# A nanobody against a halobacterial PadR family regulator

An arginine flanked by an aspartate and a glutamate marked this site on a PadR family transcriptional regulator from Halobacteria. Around it lay helical surface and a flexible-looking, acidic N-terminal stretch. The binder was a nanobody (VHH), numbered sequentially along its chain, as was the target. All structures and outcomes here were computed from models of the interface, and none was measured.

Target sequence: MSSATRGDGDDVELSGPGSVADLTAFQRDILRLLARENHQKGLSIKGKLEAYYGTKVHHGRLYPNLDTLVDRELVEKSKRDERTNDYALTTRGQRALKRHDQWIDGGGA

Starting nanobody: EVQLVESGGGLVQAGESLRLSCAASGSNLRLRRAGWYRQPPGKQREGVAAIYSSGYIEYAESVKGRFAISKANAKNTVYLQMNSLRPEDTAVYYCKVRIGNDYYWGQGTQVTVSS

Modelled complex:
């Protein structure tokens, strides 16, 4: 029987820009907000999105999209206190945005 | 504690297929991201494929279209179907599984593809 070795979460990335390419614009906007100011509550993210879009962002839209980003390990969710979660870019999320920036800048030369 | 049992490796000829399995055992396991990595001889470990709790899947470009990752949640098992194997696929294959906030690595299984 082989046994598991507990690791530190070292991510050897799969090649290509795929981790951002499959995201919606809304999900990408969340990542960009966290890139500008990491470690935010959901309500902080909501407020910044509402300011940008000029319209209400419903709880039922925001939190499922945050959960998708957490599932994909681009965002990490942790407890801030009993009632409040903290959302932050992971190392994977930061690298994914960097690769996306490189692609946007014509990084195919 | 958490135990990962990798199986399915071996020696095959180019063009043949193998299916790797990685079974997690323990109480109340809930697999999050799970995947396969490989270390070719004399090279650094590289990612091959990953599957997330939602069913979202990622592949390395070098294996896309030839390899297929899947999971059986009831068995806490992750599979890698490797078709159209090439000598370049020769490596020690490791499964990596996230449970809670921790990552666990298997001990590795050798896959050797002869020309």
């Amino acid at each position: 029987m082989s046994s598991a070795t507990r690791g530190d979460g070292d991510d050897v990335e799969l090649s290509g820009p795929g981790s951002v390419a499959d995201l919606t614009a809304f999900q990408r906007d969340i990542l960009r907000l966290l890139a500008r100011e990491n470690h935010q509550k959901g309500l902080s993210i909501k407020g910044k999105l509402e300011a940008y879009y000029g319209t209400k962002v419903h709880h039922g839209r925001l939190y499922p999209n945050l959960d998708t980003l957490v599932d994909r390990e681009l965002v990490e969710k942790s407890k801030r206190d009993e009632r409040t979660n903290d959302y932050a870019l992971t190392t994977r999320g930061q690298r994914a945005l960097k690769r996306h920036d490189q692609w946007i800048d014509g990084g195919g030369a | 504690e958490v135990q990962l049992v990798e199986s399915g490796g071996g020696l095959v000829q180019a063009g043949e297929s193998l299916r790797l399995s990685c079974a997690a055992s323990g109480s109340n396991l809930r697999l999050r991201r799970a995947g396969w990595y490989r270390q070719p001889p004399g090279k650094q470990r590289e990612g091959v494929a990953a599957i997330y709790s939602s069913g979202y899947i990622e592949y390395a470009e070098s294996v896309k279209g030839r390899f297929a990752i899947s999971k059986a949640n009831a068995k806490n098992t992750v599979y890698l179907q490797m078709n159209s194997l090439r000598p370049e696929d020769t490596a020690v294959y490791y499964c990596k599984v996230r449970i809670g906030n921790d990552y666990y690595w298997g001990q590795g299984t050798q896959v050797t593809v002869s020309s």

In the starting model, CDR2 lay against target Asp22, Asp71, Arg72 and Arg92, while CDR1 and CDR3 reached Glu73 and the N-terminal stretch. Each design was made from, and compared with, the baseline, meaning the best design up to that point.

## CDR2 and the Asp71–Arg72 patch

Tyr56Asp with Ile57Thr, both in CDR2, gave what was likely a far poorer binder than the baseline. The model could not place it reliably. Tyr56 had rested against target Asp22 and Arg72 and hydrogen-bonded to Asp22, whereas Ile57 had no steady contact. Replacing the ring with a short acid near Asp22 was the more plausible cause.

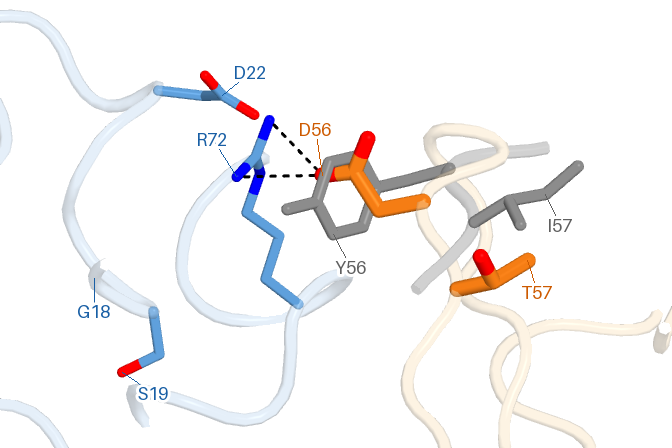
Tyr56Asp and Ile57Thr near target Asp22 and Arg72, with old side chains in gray, new ones in orange and target residues in blue. In every panel, a dashed line is a polar contact in that particular model; the text follows the consensus of the predictions, so the two can differ.

Ser53Gly with Ser54Asp was predicted to make the nanobody more potent at binding the target. Both serines had hydrogen-bonded to target Asp71. Gly53 now made a backbone-to-backbone hydrogen bond with it, and Asp54 lay against Thr68 and formed a salt bridge with Arg72. Glycine may have let the loop approach closely while the acid found an opposite charge, outweighing losses such as the bond from Tyr56 to Asp22. This design became the baseline.

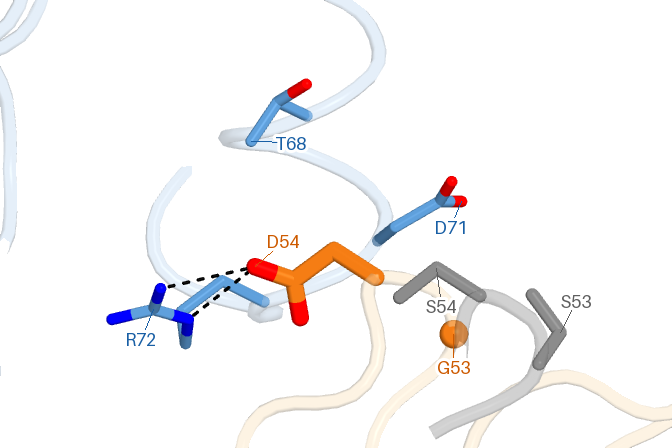
Ser54Asp and Ser53Gly beside target Thr68, Asp71 and Arg72.

Judged against the new baseline, Arg33Lys in CDR1 with Tyr56Glu conferred greatly diminished predicted binding. No dependable pose emerged. Arg33 had formed a salt bridge with target Glu73, and lysine kept that charge. The more drastic edit was at 56, where an acid again replaced the ring next to Asp22.

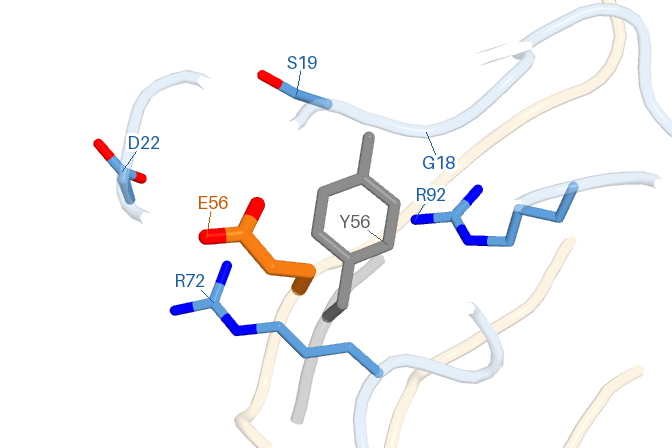
Tyr56Glu among target Ser19, Asp22, Arg72 and Arg92.

## CDR3 and Glu73

Tyr56Asp combined with Tyr103Gln in CDR3 was likely a much poorer binder, with no settled position on the target. Tyr103 had lain along target Asp8 and Gly9 and hydrogen-bonded to Glu73. Glutamine can make such a bond but lacks the flat surface. Since Tyr56Asp had already featured in a large loss, little could be concluded about 103.

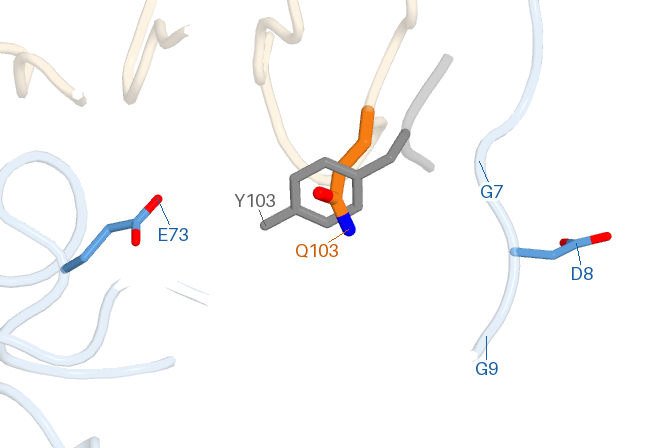
Tyr103Gln near target Gly7, Asp8, Gly9 and Glu73.

Asp54Val with Tyr103Arg was expected to leave the nanobody far less potent than the baseline. Its placement was uncertain. Valine could not keep the salt bridge to target Arg72, and arginine, although opposite in charge to Glu73, lacked the ring of Tyr103. Either edit could have been responsible.

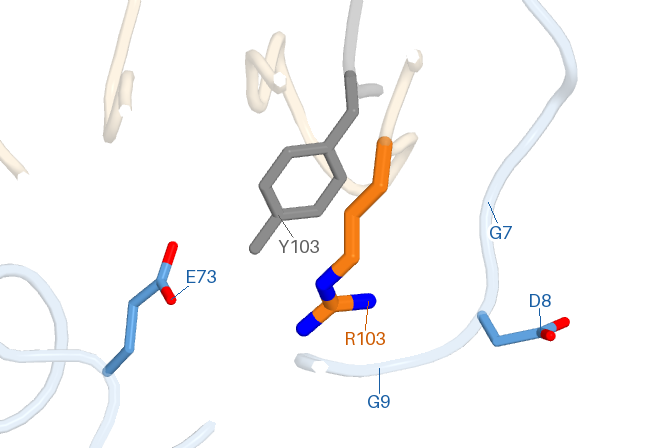
Tyr103Arg near target Gly7, Asp8, Gly9 and Glu73.

## CDR2 between Asp22 and Arg92

Tyr52Gly with Tyr59Phe conferred diminished binding in the prediction. Tyr52 had nestled against target Arg72, Glu73 and Arg92, hydrogen-bonding to the last, but Gly52 only grazed Asp71. Position 59 brushed Leu14 and Ser15 with either ring. The pose shifted: binder Arg33 took up Asp71, while Gly53 lost its backbone bond and Asp54 no longer lay snugly against Arg72. This suggested that Tyr52 helped hold the loop in place.

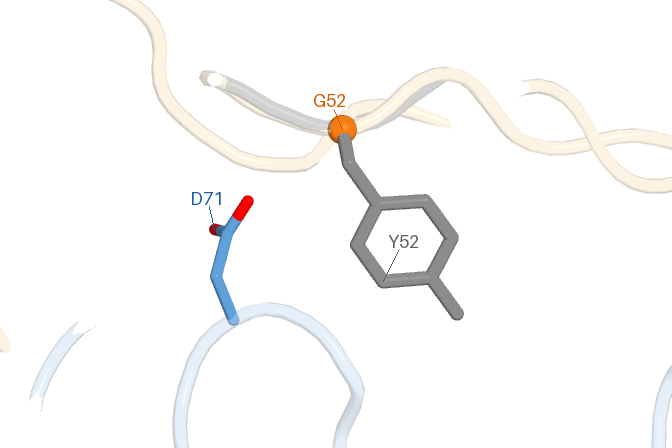
Tyr52Gly near target Asp71, with the old binder laid onto the new pose.

Tyr52Leu with Tyr56Val yielded a likely far poorer binder, which the model could not dock convincingly. Both tyrosines had touched target Arg72. Aromatic faces sit well against arginine's flat, charged end, and branched aliphatic side chains were probably poor substitutes. Leucine also could not hydrogen-bond to Arg92.

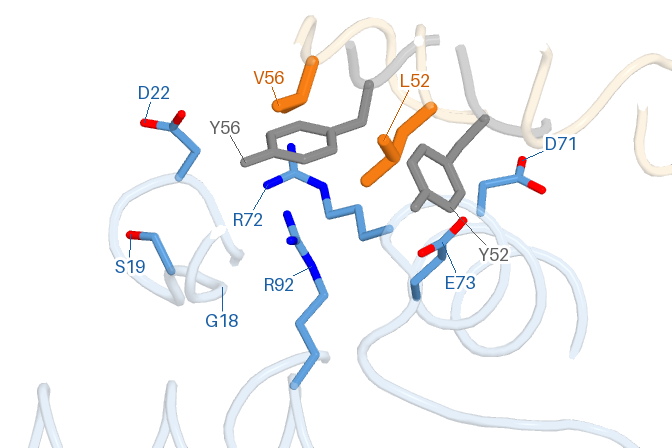
Tyr52Leu and Tyr56Val around target Asp22, Arg72, Glu73 and Arg92.

Tyr56Phe with Asp102Gly left the nanobody about equally potent in the model. Phe56 kept the contacts with target Asp22 and Arg72 and added Ser19, while Gly102 gave up a salt bridge to Arg6. The hydroxyl at 56 and that bridge both seemed dispensable, unless a gain had offset a loss. The baseline stayed unchanged.

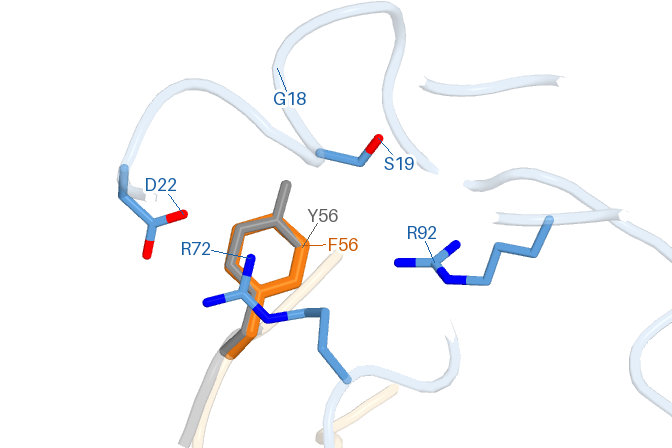
Tyr56Phe among target Gly18, Ser19, Asp22 and Arg72.

Against the baseline, Gly53Ser with Ile57Glu conferred weaker predicted binding. The restored serine still hydrogen-bonded to target Asp71, but the backbone-to-backbone bond was gone, and Tyr52 no longer leaned on Arg92. Position 57 had no steady contact before or after. That pointed to a preference for glycine at 53, although the added charge at 57 could have contributed.

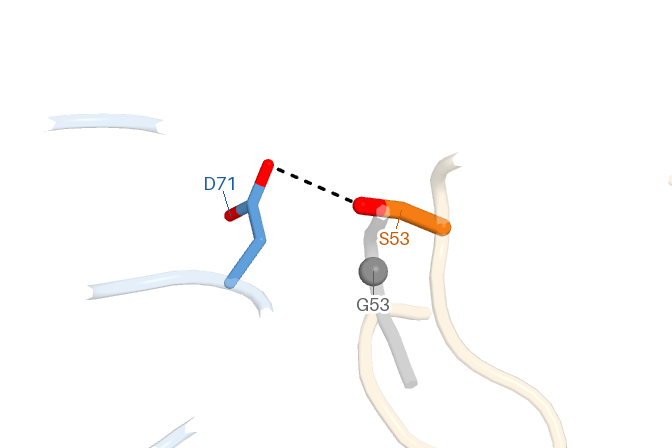
Gly53Ser beside target Asp71.

Ala50Val with Asp54Glu produced what was likely a poorer binder. Ala50 had only skimmed target Leu14, and Val50 now met Val12. Glu54, however, held neither Thr68 nor Arg72, and binder Lys96 lost its salt bridge to Asp11. With the charge at 54 unchanged, glutamate's extra length seemed a poor fit for the spot.

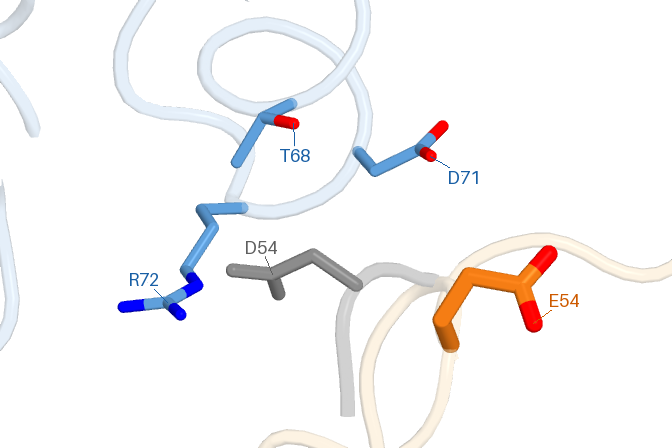
Asp54Glu near target Thr68, Asp71 and Arg72.

Tyr52Glu with Tyr56Phe was predicted to render the nanobody far less potent, and no trustworthy pose was found. Phe56 had been tolerated earlier, so suspicion fell on Glu52. Although an acid might have paired with target Arg72 or Arg92, it removed the ring and brought negative charge close to Glu73.

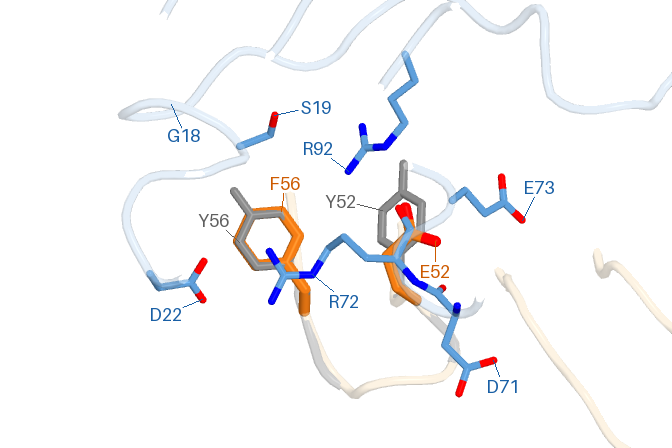
Tyr56Phe and Tyr52Glu near target Asp22, Arg72, Glu73 and Arg92, with the variant laid onto the earlier design's pose.

## The three loops around Arg72

Judged against the baseline, Arg33Gly with Tyr56Phe conferred improved binding in the model. Gly33 gave up the salt bridge to target Glu73, and Phe56 spread over Gly18 and Ser19 as well as Asp22 and Arg72. Elsewhere, binder Arg32 formed a salt bridge with Asp71 and Tyr37 hydrogen-bonded to Glu13, while Lys96 lost Asp11. Removing Arg33, which had sat near the like-charged Arg92 in the starting model, may have allowed this rearrangement, but neither edit was tested alone. Both were carried into the new baseline.

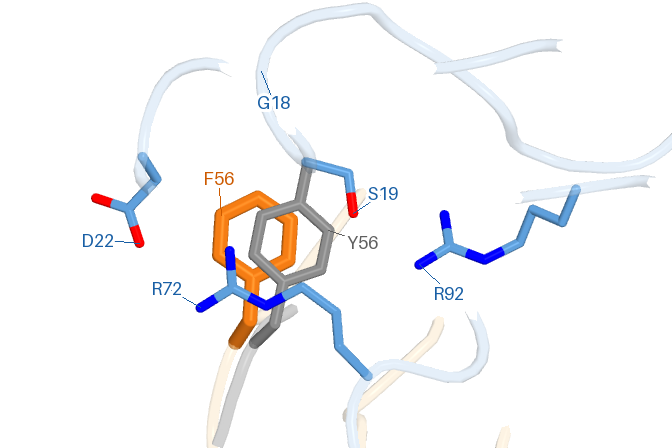
Tyr56Phe among target Gly18, Ser19, Asp22, Arg72 and Arg92.

Asp54Asn with Phe56Leu was likely a far poorer binder than this baseline. The model found no reliable arrangement. Asparagine kept the size of Asp54 without the charge that paired with target Arg72, and leucine kept a hydrophobic side chain without the ring. These modest-looking edits may have weakened the hold on Arg72 from both sides.

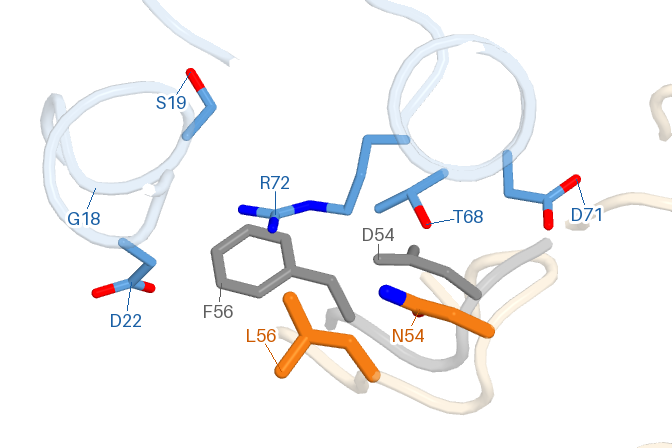
Asp54Asn and Phe56Leu near target Asp22, Thr68, Asp71 and Arg72.

Gly53Ser with Arg98Leu in CDR3 was expected to make the nanobody much less potent, and its pose was unresolved. Arg98 had hydrogen-bonded to the backbone of target Val70 and lain against Glu73. Leucine could not supply that bond or a positive charge, and serine had earlier come with loss of the backbone bond to Asp71, so both edits may have cost something.

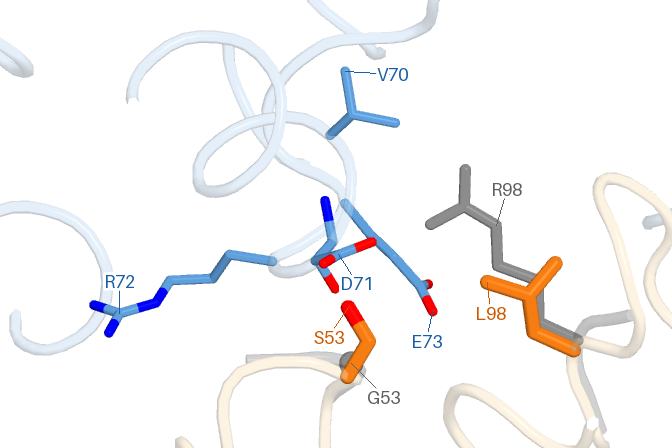
Arg98Leu and Gly53Ser near target Val70, Asp71, Arg72 and Glu73, with the variant laid onto the earlier design's pose.

Arg32Leu with Tyr103Met conferred sharply diminished predicted binding, with no credible placement. Arg32 had paired with target Asp71, and Tyr103 had touched and hydrogen-bonded to Glu73. The nonpolar replacements presumably deprived both acids of a partner.

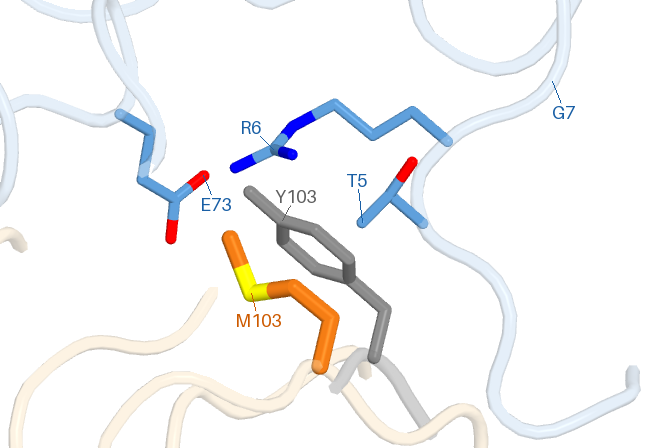
Tyr103Met near target Thr5, Arg6, Gly7 and Glu73.

Phe56Glu with Tyr103Trp gave a likely far poorer binder, again without a dependable pose. Glutamate replaced the ring that had covered target Gly18, Ser19, Asp22 and Arg72, and every design with an acid there had fared as badly. Tryptophan was bulkier than Tyr103 and lacked the hydroxyl for Glu73, but its own effect could not be separated.

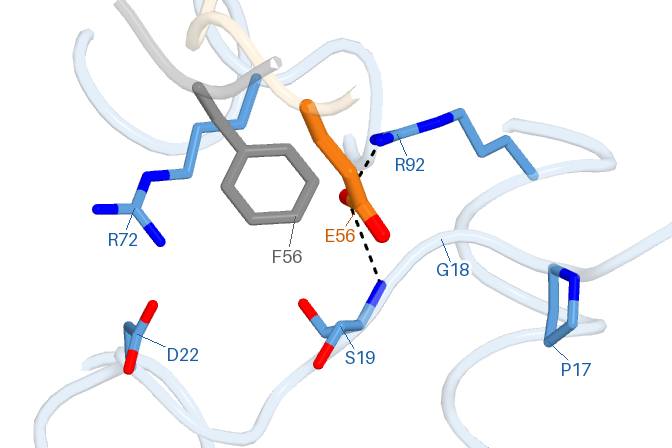
Phe56Glu among target Gly18, Ser19, Asp22, Arg72 and Arg92.

## The whole interface

The best design carried Arg33Gly, Ser53Gly, Ser54Asp and Tyr56Phe. It was predicted to bind far better than the starting nanobody, and its modelled interface was moderately confident.

Final nanobody: EVQLVESGGGLVQAGESLRLSCAASGSNLRLRGAGWYRQPPGKQREGVAAIYGDGFIEYAESVKGRFAISKANAKNTVYLQMNSLRPEDTAVYYCKVRIGNDYYWGQGTQVTVSS

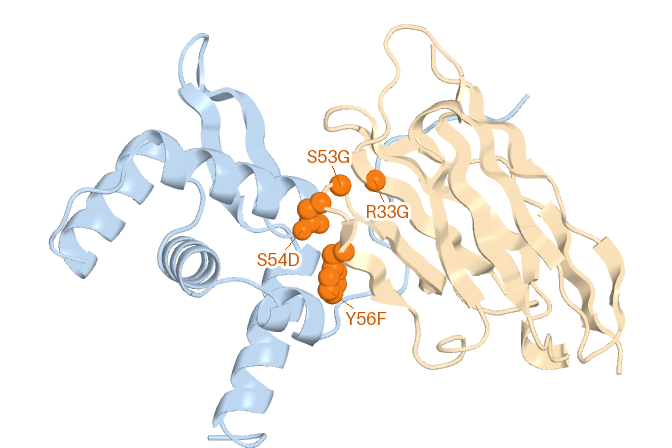
The final complex, with the target in pale blue, the binder in pale orange and side chains that differ from the start as orange spheres.

The predictions favored a binder whose CDR2 surrounded target Arg72: tyrosine at 52, also reaching Arg92; a short acid, aspartate, at 54; and phenylalanine or tyrosine at 56, against Asp22. Glycine at 53 went with a backbone bond to Asp71.

Around that core, the favored model had binder Arg32 paired with target Asp71, Arg98 and Tyr103 beside Glu73, and Glu58 paired with Arg92. Framework residues Tyr37, Gln44, Arg45 and Gly47 held the target's stretch from Asp10 to Glu13. Positions 33 and 102 could give up their salt bridges in the combinations tried.

Because edits came in pairs, each preference remained an inference. The predictions weighed against acidic or aliphatic replacements for the rings at 52 and 56, a longer or uncharged side chain at 54, serine at 53, and removing the polar partners of Asp71 and Glu73 at 32, 98 and 103.